The target is the Co2+/Mg2+ efflux protein ApaG from Flavobacteriia.

Target sequence: MTQITALTEGVLIRVSTQFRADVSQTTDSSYFFSYRIDIENQNQFTVQLLHRDWFIFDSLNPTIHVSGEGVVGQQPILESGELYQYTSGCELKSEMGSMHGFYTFKNMETGQLFKVDIPVFQLNFPGKLN

Starting minibinder sequence: RNNSFFLFLPFHITEEDLSKFFKLVRAGAKGEISLDEVDREFTEIFRRNKVSEEDARKLIEMAKEQIRENAQ

All structures and binding outcomes here are predicted, not measured.

The first round makes two replacements in the binder, S4I in the N-terminal loop and R26F in helix 1. Ser4 hydrogen-bonds to the backbone of target Glu91, while Arg26 hydrogen-bonds to the target's Gln25 and Val23 backbone and lies against its Phe32. Together, the replacements greatly strengthen predicted binding, and both are kept. Ile4 pairs backbone to backbone with target Glu91, and Phe26 rests on target Val23, Phe32 and Glu91. A ring may suit this partly nonpolar patch better than a charge, though either replacement could account for the gain.

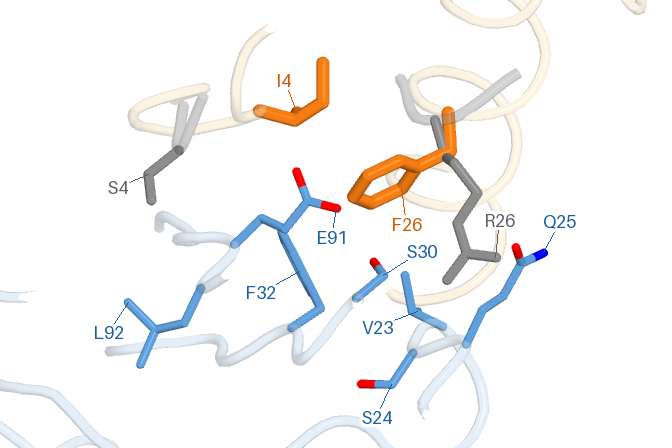
R26F and S4I near target Val23, Phe32 and Glu91, with old side chains gray, new ones orange and target residues blue. These views use one predicted model apiece and draw its polar contacts as dashes; the text follows the consensus of the predictions, so the two can differ.

Round two tries F6Y in the loop, where Phe6 meets target Tyr35, Trp54, Ile56, Val66 and Met99 and shares a backbone hydrogen bond with target Gly89. The variant is predicted to perform worse than the best design so far. Tyr6 only grazes target Tyr35 and Ser88, which suggests that the hydroxyl is poorly accommodated among those hydrophobic side chains.

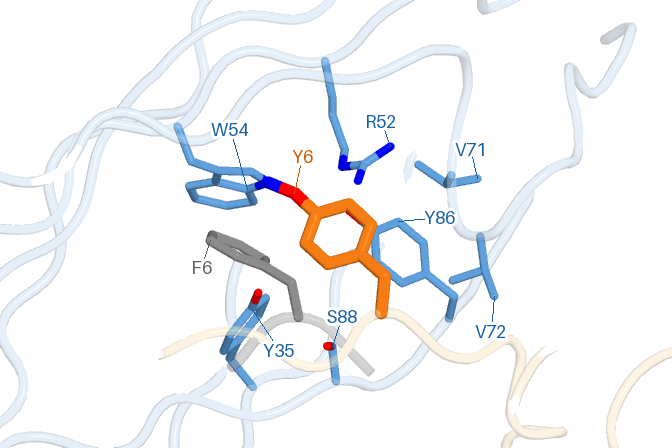
F6Y with target Tyr35, Trp54 and Ser88.

Round three makes the loop replacement F8D. Phe8 lies against target Arg52, Val71, Val72, Tyr86 and Ser88. Predicted binding is much improved, and F8D is carried forward. Asp8 forms a salt bridge with target Arg52 and hydrogen bonds to the target's Ser88 and Val72 backbone. The carboxylate probably satisfies polar groups that the ring could only cover.

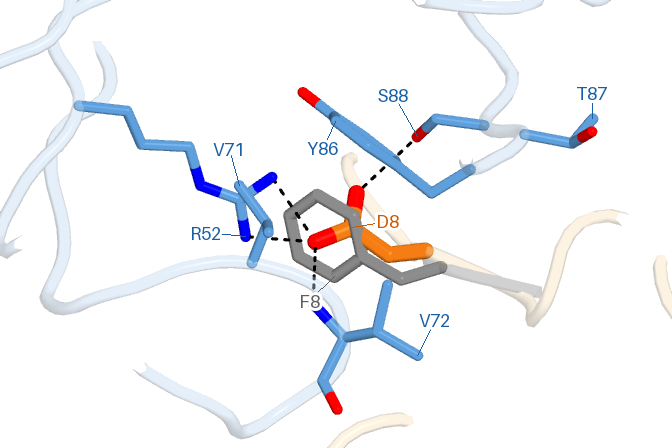
F8D with target Arg52, Val72 and Ser88.

Round four combines F6M and L7P. Phe6 now touches target Arg52, Trp54 and Val66, and the backbone of Leu7 hydrogen-bonds to target Ser88. These loop replacements strengthen modelled binding, and both stay. Met6 lies on a different patch, target Phe32 and Gly89, with backbone bonds to target Ser88 and Gly89. Pro7 keeps the bond that leucine made, and binder Asn3 gains hydrogen bonds to target Asp58 and Glu91. A flexible side chain beside a rigid proline may help the loop settle along the target strand, but their contributions cannot be separated.

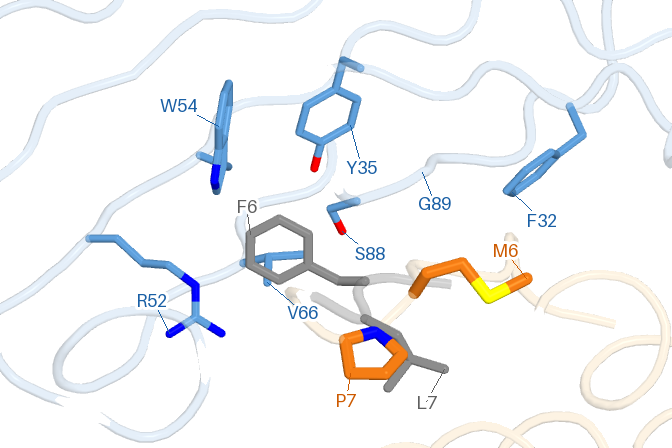
F6M and L7P with target Phe32, Trp54, Ser88 and Gly89.

Round five pairs R1D at the N-terminus with L59P in helix 3. Arg1 makes a salt bridge with target Glu91 while sitting near the like charge of target Lys93, and Leu59 rests on target Val72. In the prediction, this variant falls short of the best design so far. Asp1 has only faint contact with target Lys93, as does Pro59 with target Val72. Losing the salt bridge and putting proline in a helix are both plausible costs.

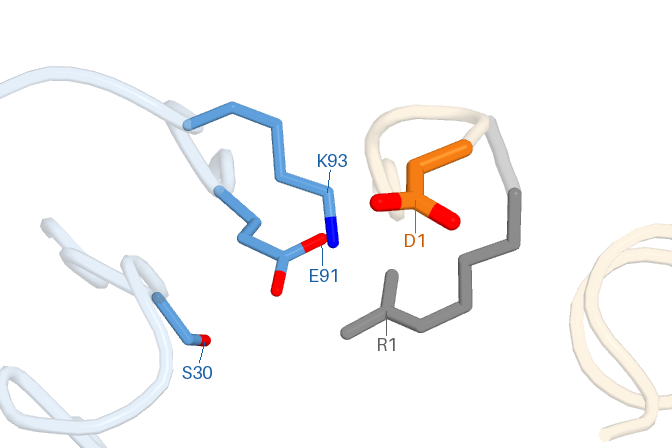
R1D with target Ser30, Glu91 and Lys93.

Round six makes N2D and F5P in the loop. Asn2 just reaches target Glu91, while Phe5 sits against target Ile56, Val66 and Cys90. Computed binding is impaired. Asp2 and Pro5 scarcely meet the target, and binder Arg1 and Ile4 lose their bonds to target Glu91. Proline here may bend the loop away from that residue, or the added acid may be repelled by it.

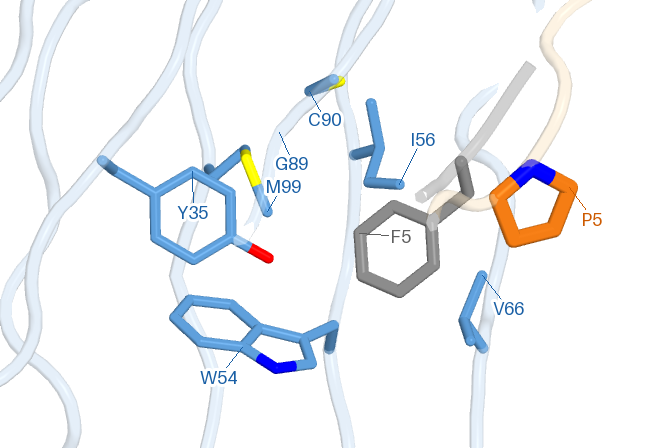
F5P with target Ile56, Val66 and Cys90.

Round seven tries F5I and M6R. Phe5 contacts target Ile56, Val66 and Cys90, and Met6 holds the loop against target Phe32, Ser88 and Gly89. The pair sharply weakens predicted binding. Ile5 makes only light contacts, while Arg6 gives up the backbone bonds of methionine and ends up near target Arg52. Charge repulsion and lost strand pairing are likely causes, although M6R is not tested alone.

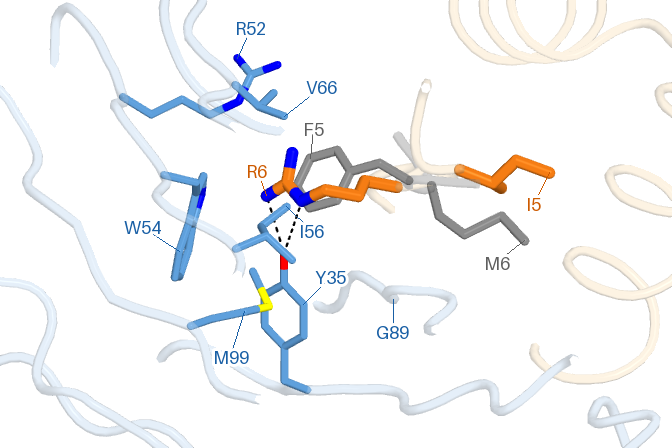
M6R and F5I with target Arg52, Val66 and Gly89.

Round eight makes K23R and F26M in helix 1, where Lys23 leans on target Asp22 and Phe26 covers target Val23, Phe32 and Glu91. The variant is expected to bind less well than the best design so far. Arg23 gains a salt bridge with target Asp22, but Met26 retains only the contact with target Glu91. The lost aromatic packing seems to outweigh the new charge pair.

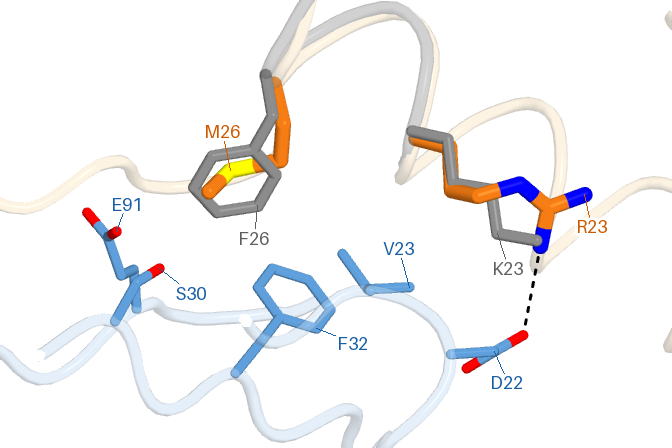
F26M and K23R with target Asp22, Val23, Phe32 and Glu91.

Round nine tries F22Y and K30T on the same helix. Phe22 nestles against target Val23, Phe32 and Ser34, and Lys30 brushes target Gln25. In modelled binding, the variant is impaired. Tyr22 keeps the ring's contacts and adds target Arg20, Thr30 has no lasting contact, and binder Pro7 loses its bond to target Ser88. The cost could come from partly burying a hydroxyl or from removing the lysine.

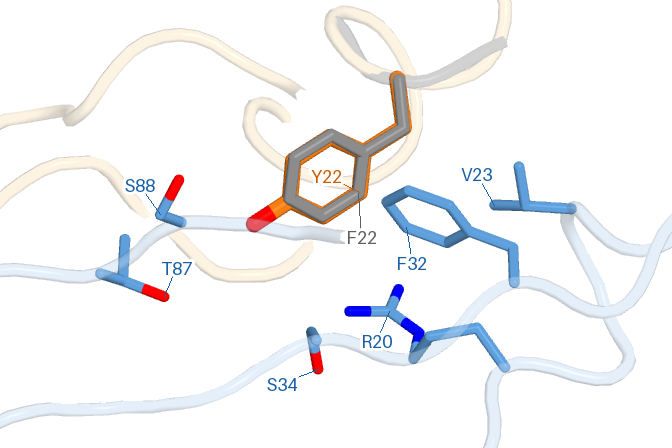
F22Y with target Arg20, Val23, Phe32 and Ser34.

Round ten makes K30Q alone, replacing the helix 1 lysine that lightly touches target Gln25. This replacement weakens predicted binding. Gln30 touches the same residue just as lightly, so the contacts do not explain the result.

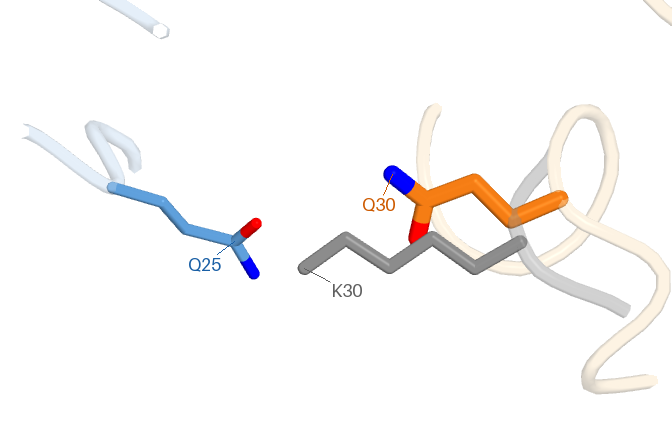
K30Q with target Gln25.

Round eleven combines D8I in the loop with D55I in helix 3. Asp8 bonds to target Arg52 and Ser88 amid target Val71, Val72 and Tyr86, while Asp55 hardly reaches target Gln74. The prediction places this variant below the best design so far. Ile8 still fits against the site but makes neither polar bond, and Ile55 only skims target Val72 and Gln74. The missing carboxylate at position 8 is the likelier cause, given round three.

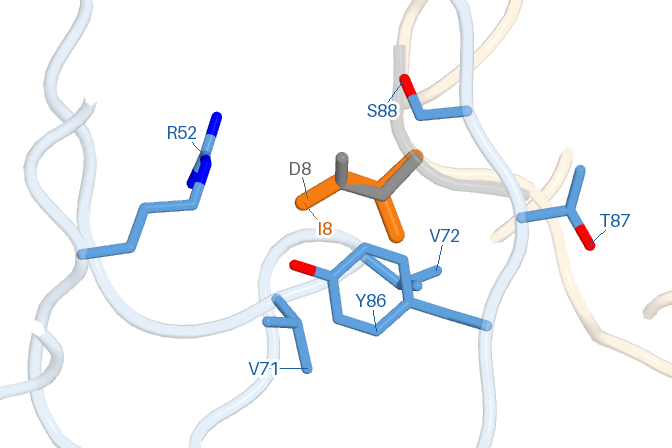
D8I with target Arg52, Val72, Tyr86 and Ser88.

Round twelve makes L18P and F26Y in helix 1. Leu18 rests on target Thr87, and Phe26 on target Val23, Phe32 and Glu91. Predicted binding is severely impaired. Pro18 makes no stable contact, and binder Glu15 loses its salt bridge with target Arg20. Tyr26 hydrogen-bonds to target Ser30 and Glu91 but leaves target Phe32. Proline probably distorts the helix, and the tyrosine may add to the loss.

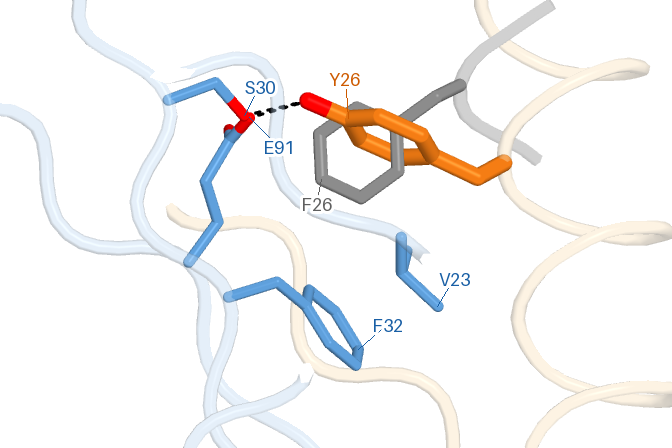
F26Y with target Val23, Ser30, Phe32 and Glu91.

Round thirteen tries P7S and F11N. The backbone of Pro7 bonds to target Ser88, and Phe11 lies across target Arg36 and Gln85. These loop replacements greatly weaken computed binding. Ser7 keeps the backbone bond, and Asn11 hydrogen-bonds to target Gln85 and Thr87 but no longer covers target Arg36. Binder Arg1 and Asn3 also lose bonds to target Glu91 and Asp58, respectively. The new polar contacts apparently cannot make up for a lost ring and a looser loop.

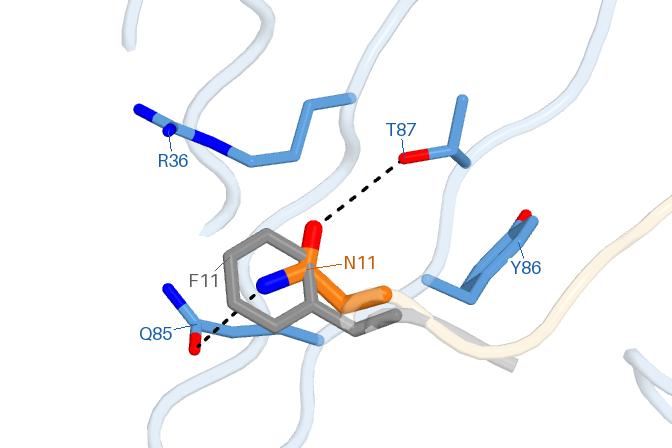
F11N with target Arg36, Gln85 and Thr87.

Round fourteen makes I4N and M6F in the loop. Ile4 bonds through its backbone to target Glu91, and Met6 does so to target Ser88 and Gly89 while touching target Phe32. The variant is modelled as a poorer binder than the best design so far. Asn4 meets target Ile56 and Ile64 and bonds to the backbone of target Glu91, while Phe6 lies on target Phe32, Gly89 and Glu91. Neither keeps its backbone-to-backbone pairing, which may explain the decline.

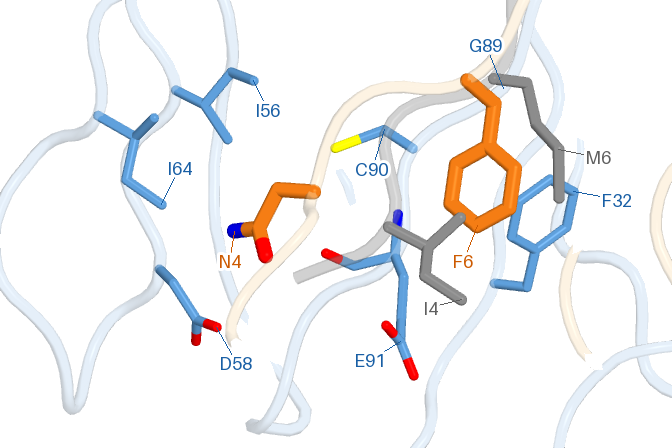
M6F and I4N with target Phe32, Ile56, Gly89 and Glu91.

Round fifteen pairs F5Y with D8W in the loop. Phe5 touches target Ile56, Val66 and Cys90, and Asp8 engages target Arg52 and Ser88. Expected binding is much impaired. Tyr5 holds on to target Val66 alone, while Trp8 spreads as far as target Tyr35 and Trp54 without the salt bridge or hydrogen bond. Broader contact seems a poor substitute for the acid, though F5Y may share the blame.

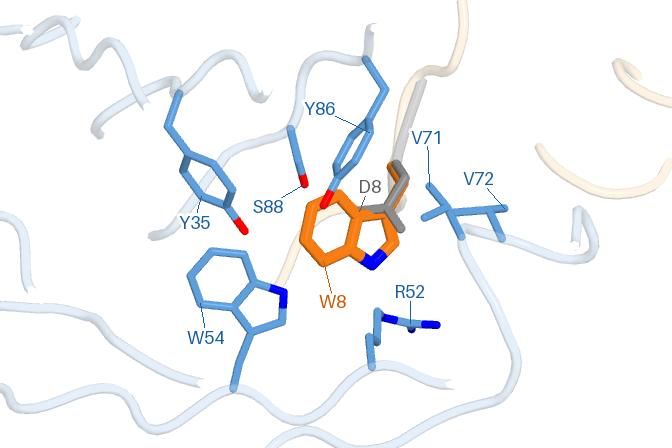
D8W with target Tyr35, Arg52, Trp54 and Ser88.

Round sixteen makes I4R in the loop and K23A in helix 1. Ile4 lies against target Glu91 and bonds to it, and Lys23 touches target Asp22. The two replacements markedly weaken predicted binding. Arg4 keeps the backbone pairing and adds a salt bridge with target Glu91, whereas Ala23 merely grazes target Val23. Removing the lysine beside an acid may matter, but the contacts do not readily explain so large a drop.

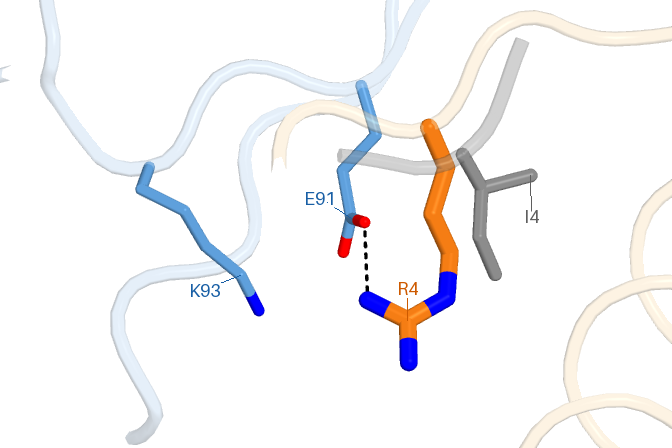
I4R with target Glu91 and Lys93.

Round seventeen combines F5I in the loop with D55I in helix 3. Phe5 sits on target Ile56, Val66 and Cys90, and Asp55 has marginal contact with target Gln74. The variant is predicted to outperform the best design so far, and both replacements are kept. Ile5 touches its patch only lightly, while Ile55 settles against target Gln74, a possible source of the gain. Neither is tested alone, but the result suggests that their partners, M6R and D8I, drive the losses in rounds seven and eleven.

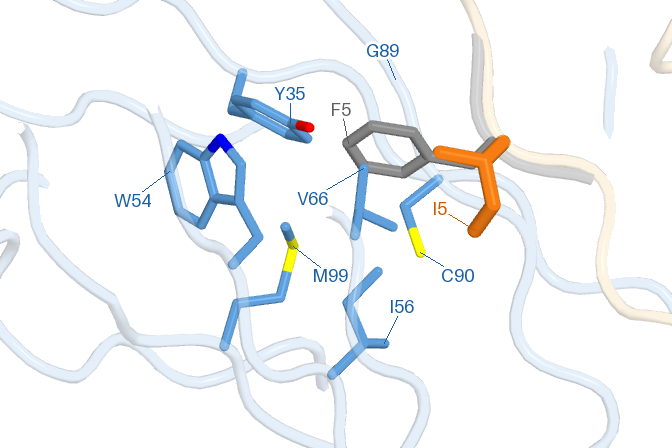
F5I with target Ile56, Val66, Gly89 and Cys90.

The best design overall carries S4I, F5I, F6M, L7P, F8D, R26F and D55I. It is predicted to bind far better than the starting design, and its interface is modelled with confidence.

Final sequence: RNNIIMPDLPFHITEEDLSKFFKLVFAGAKGEISLDEVDREFTEIFRRNKVSEEIARKLIEMAKEQIRENAQ

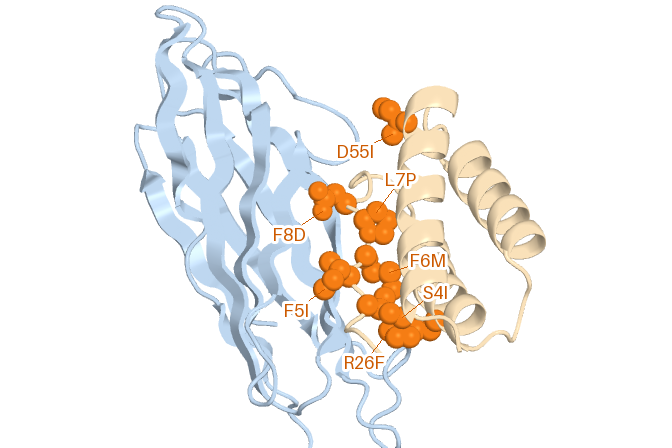
The final complex, with the target pale blue, the binder pale orange and side chains that differ from the start as orange spheres.

The predictions favor a binder whose loop pairs through its backbone with target Thr87, Gly89 and Glu91. The clearest side-chain preference is aspartate at binder position 8, facing target Arg52 and Ser88. Other preferences come mostly from paired replacements and are less certain. In the binder's loop they are Arg1 near target Glu91, isoleucines at 4 and 5, methionine then proline at 6 and 7, and Phe11 over target Arg36 and Gln85. On helix 1, phenylalanines at 22 and 26 cover target Val23 and Phe32, Leu18 meets target Thr87, and lysines are preferred at 23 and 30. On helix 3, nonpolar Ile55 and Leu59 meet target Gln74 and Val72.

The predictions disfavor hydrophobic side chains at binder position 8, arginine at 4 or 6, and proline at 5 or within the helices. Every variant that swaps an interface phenylalanine for tyrosine also does worse. An added salt bridge or hydrogen bond is not expected to pay when the same variant gives up aromatic packing or backbone pairing.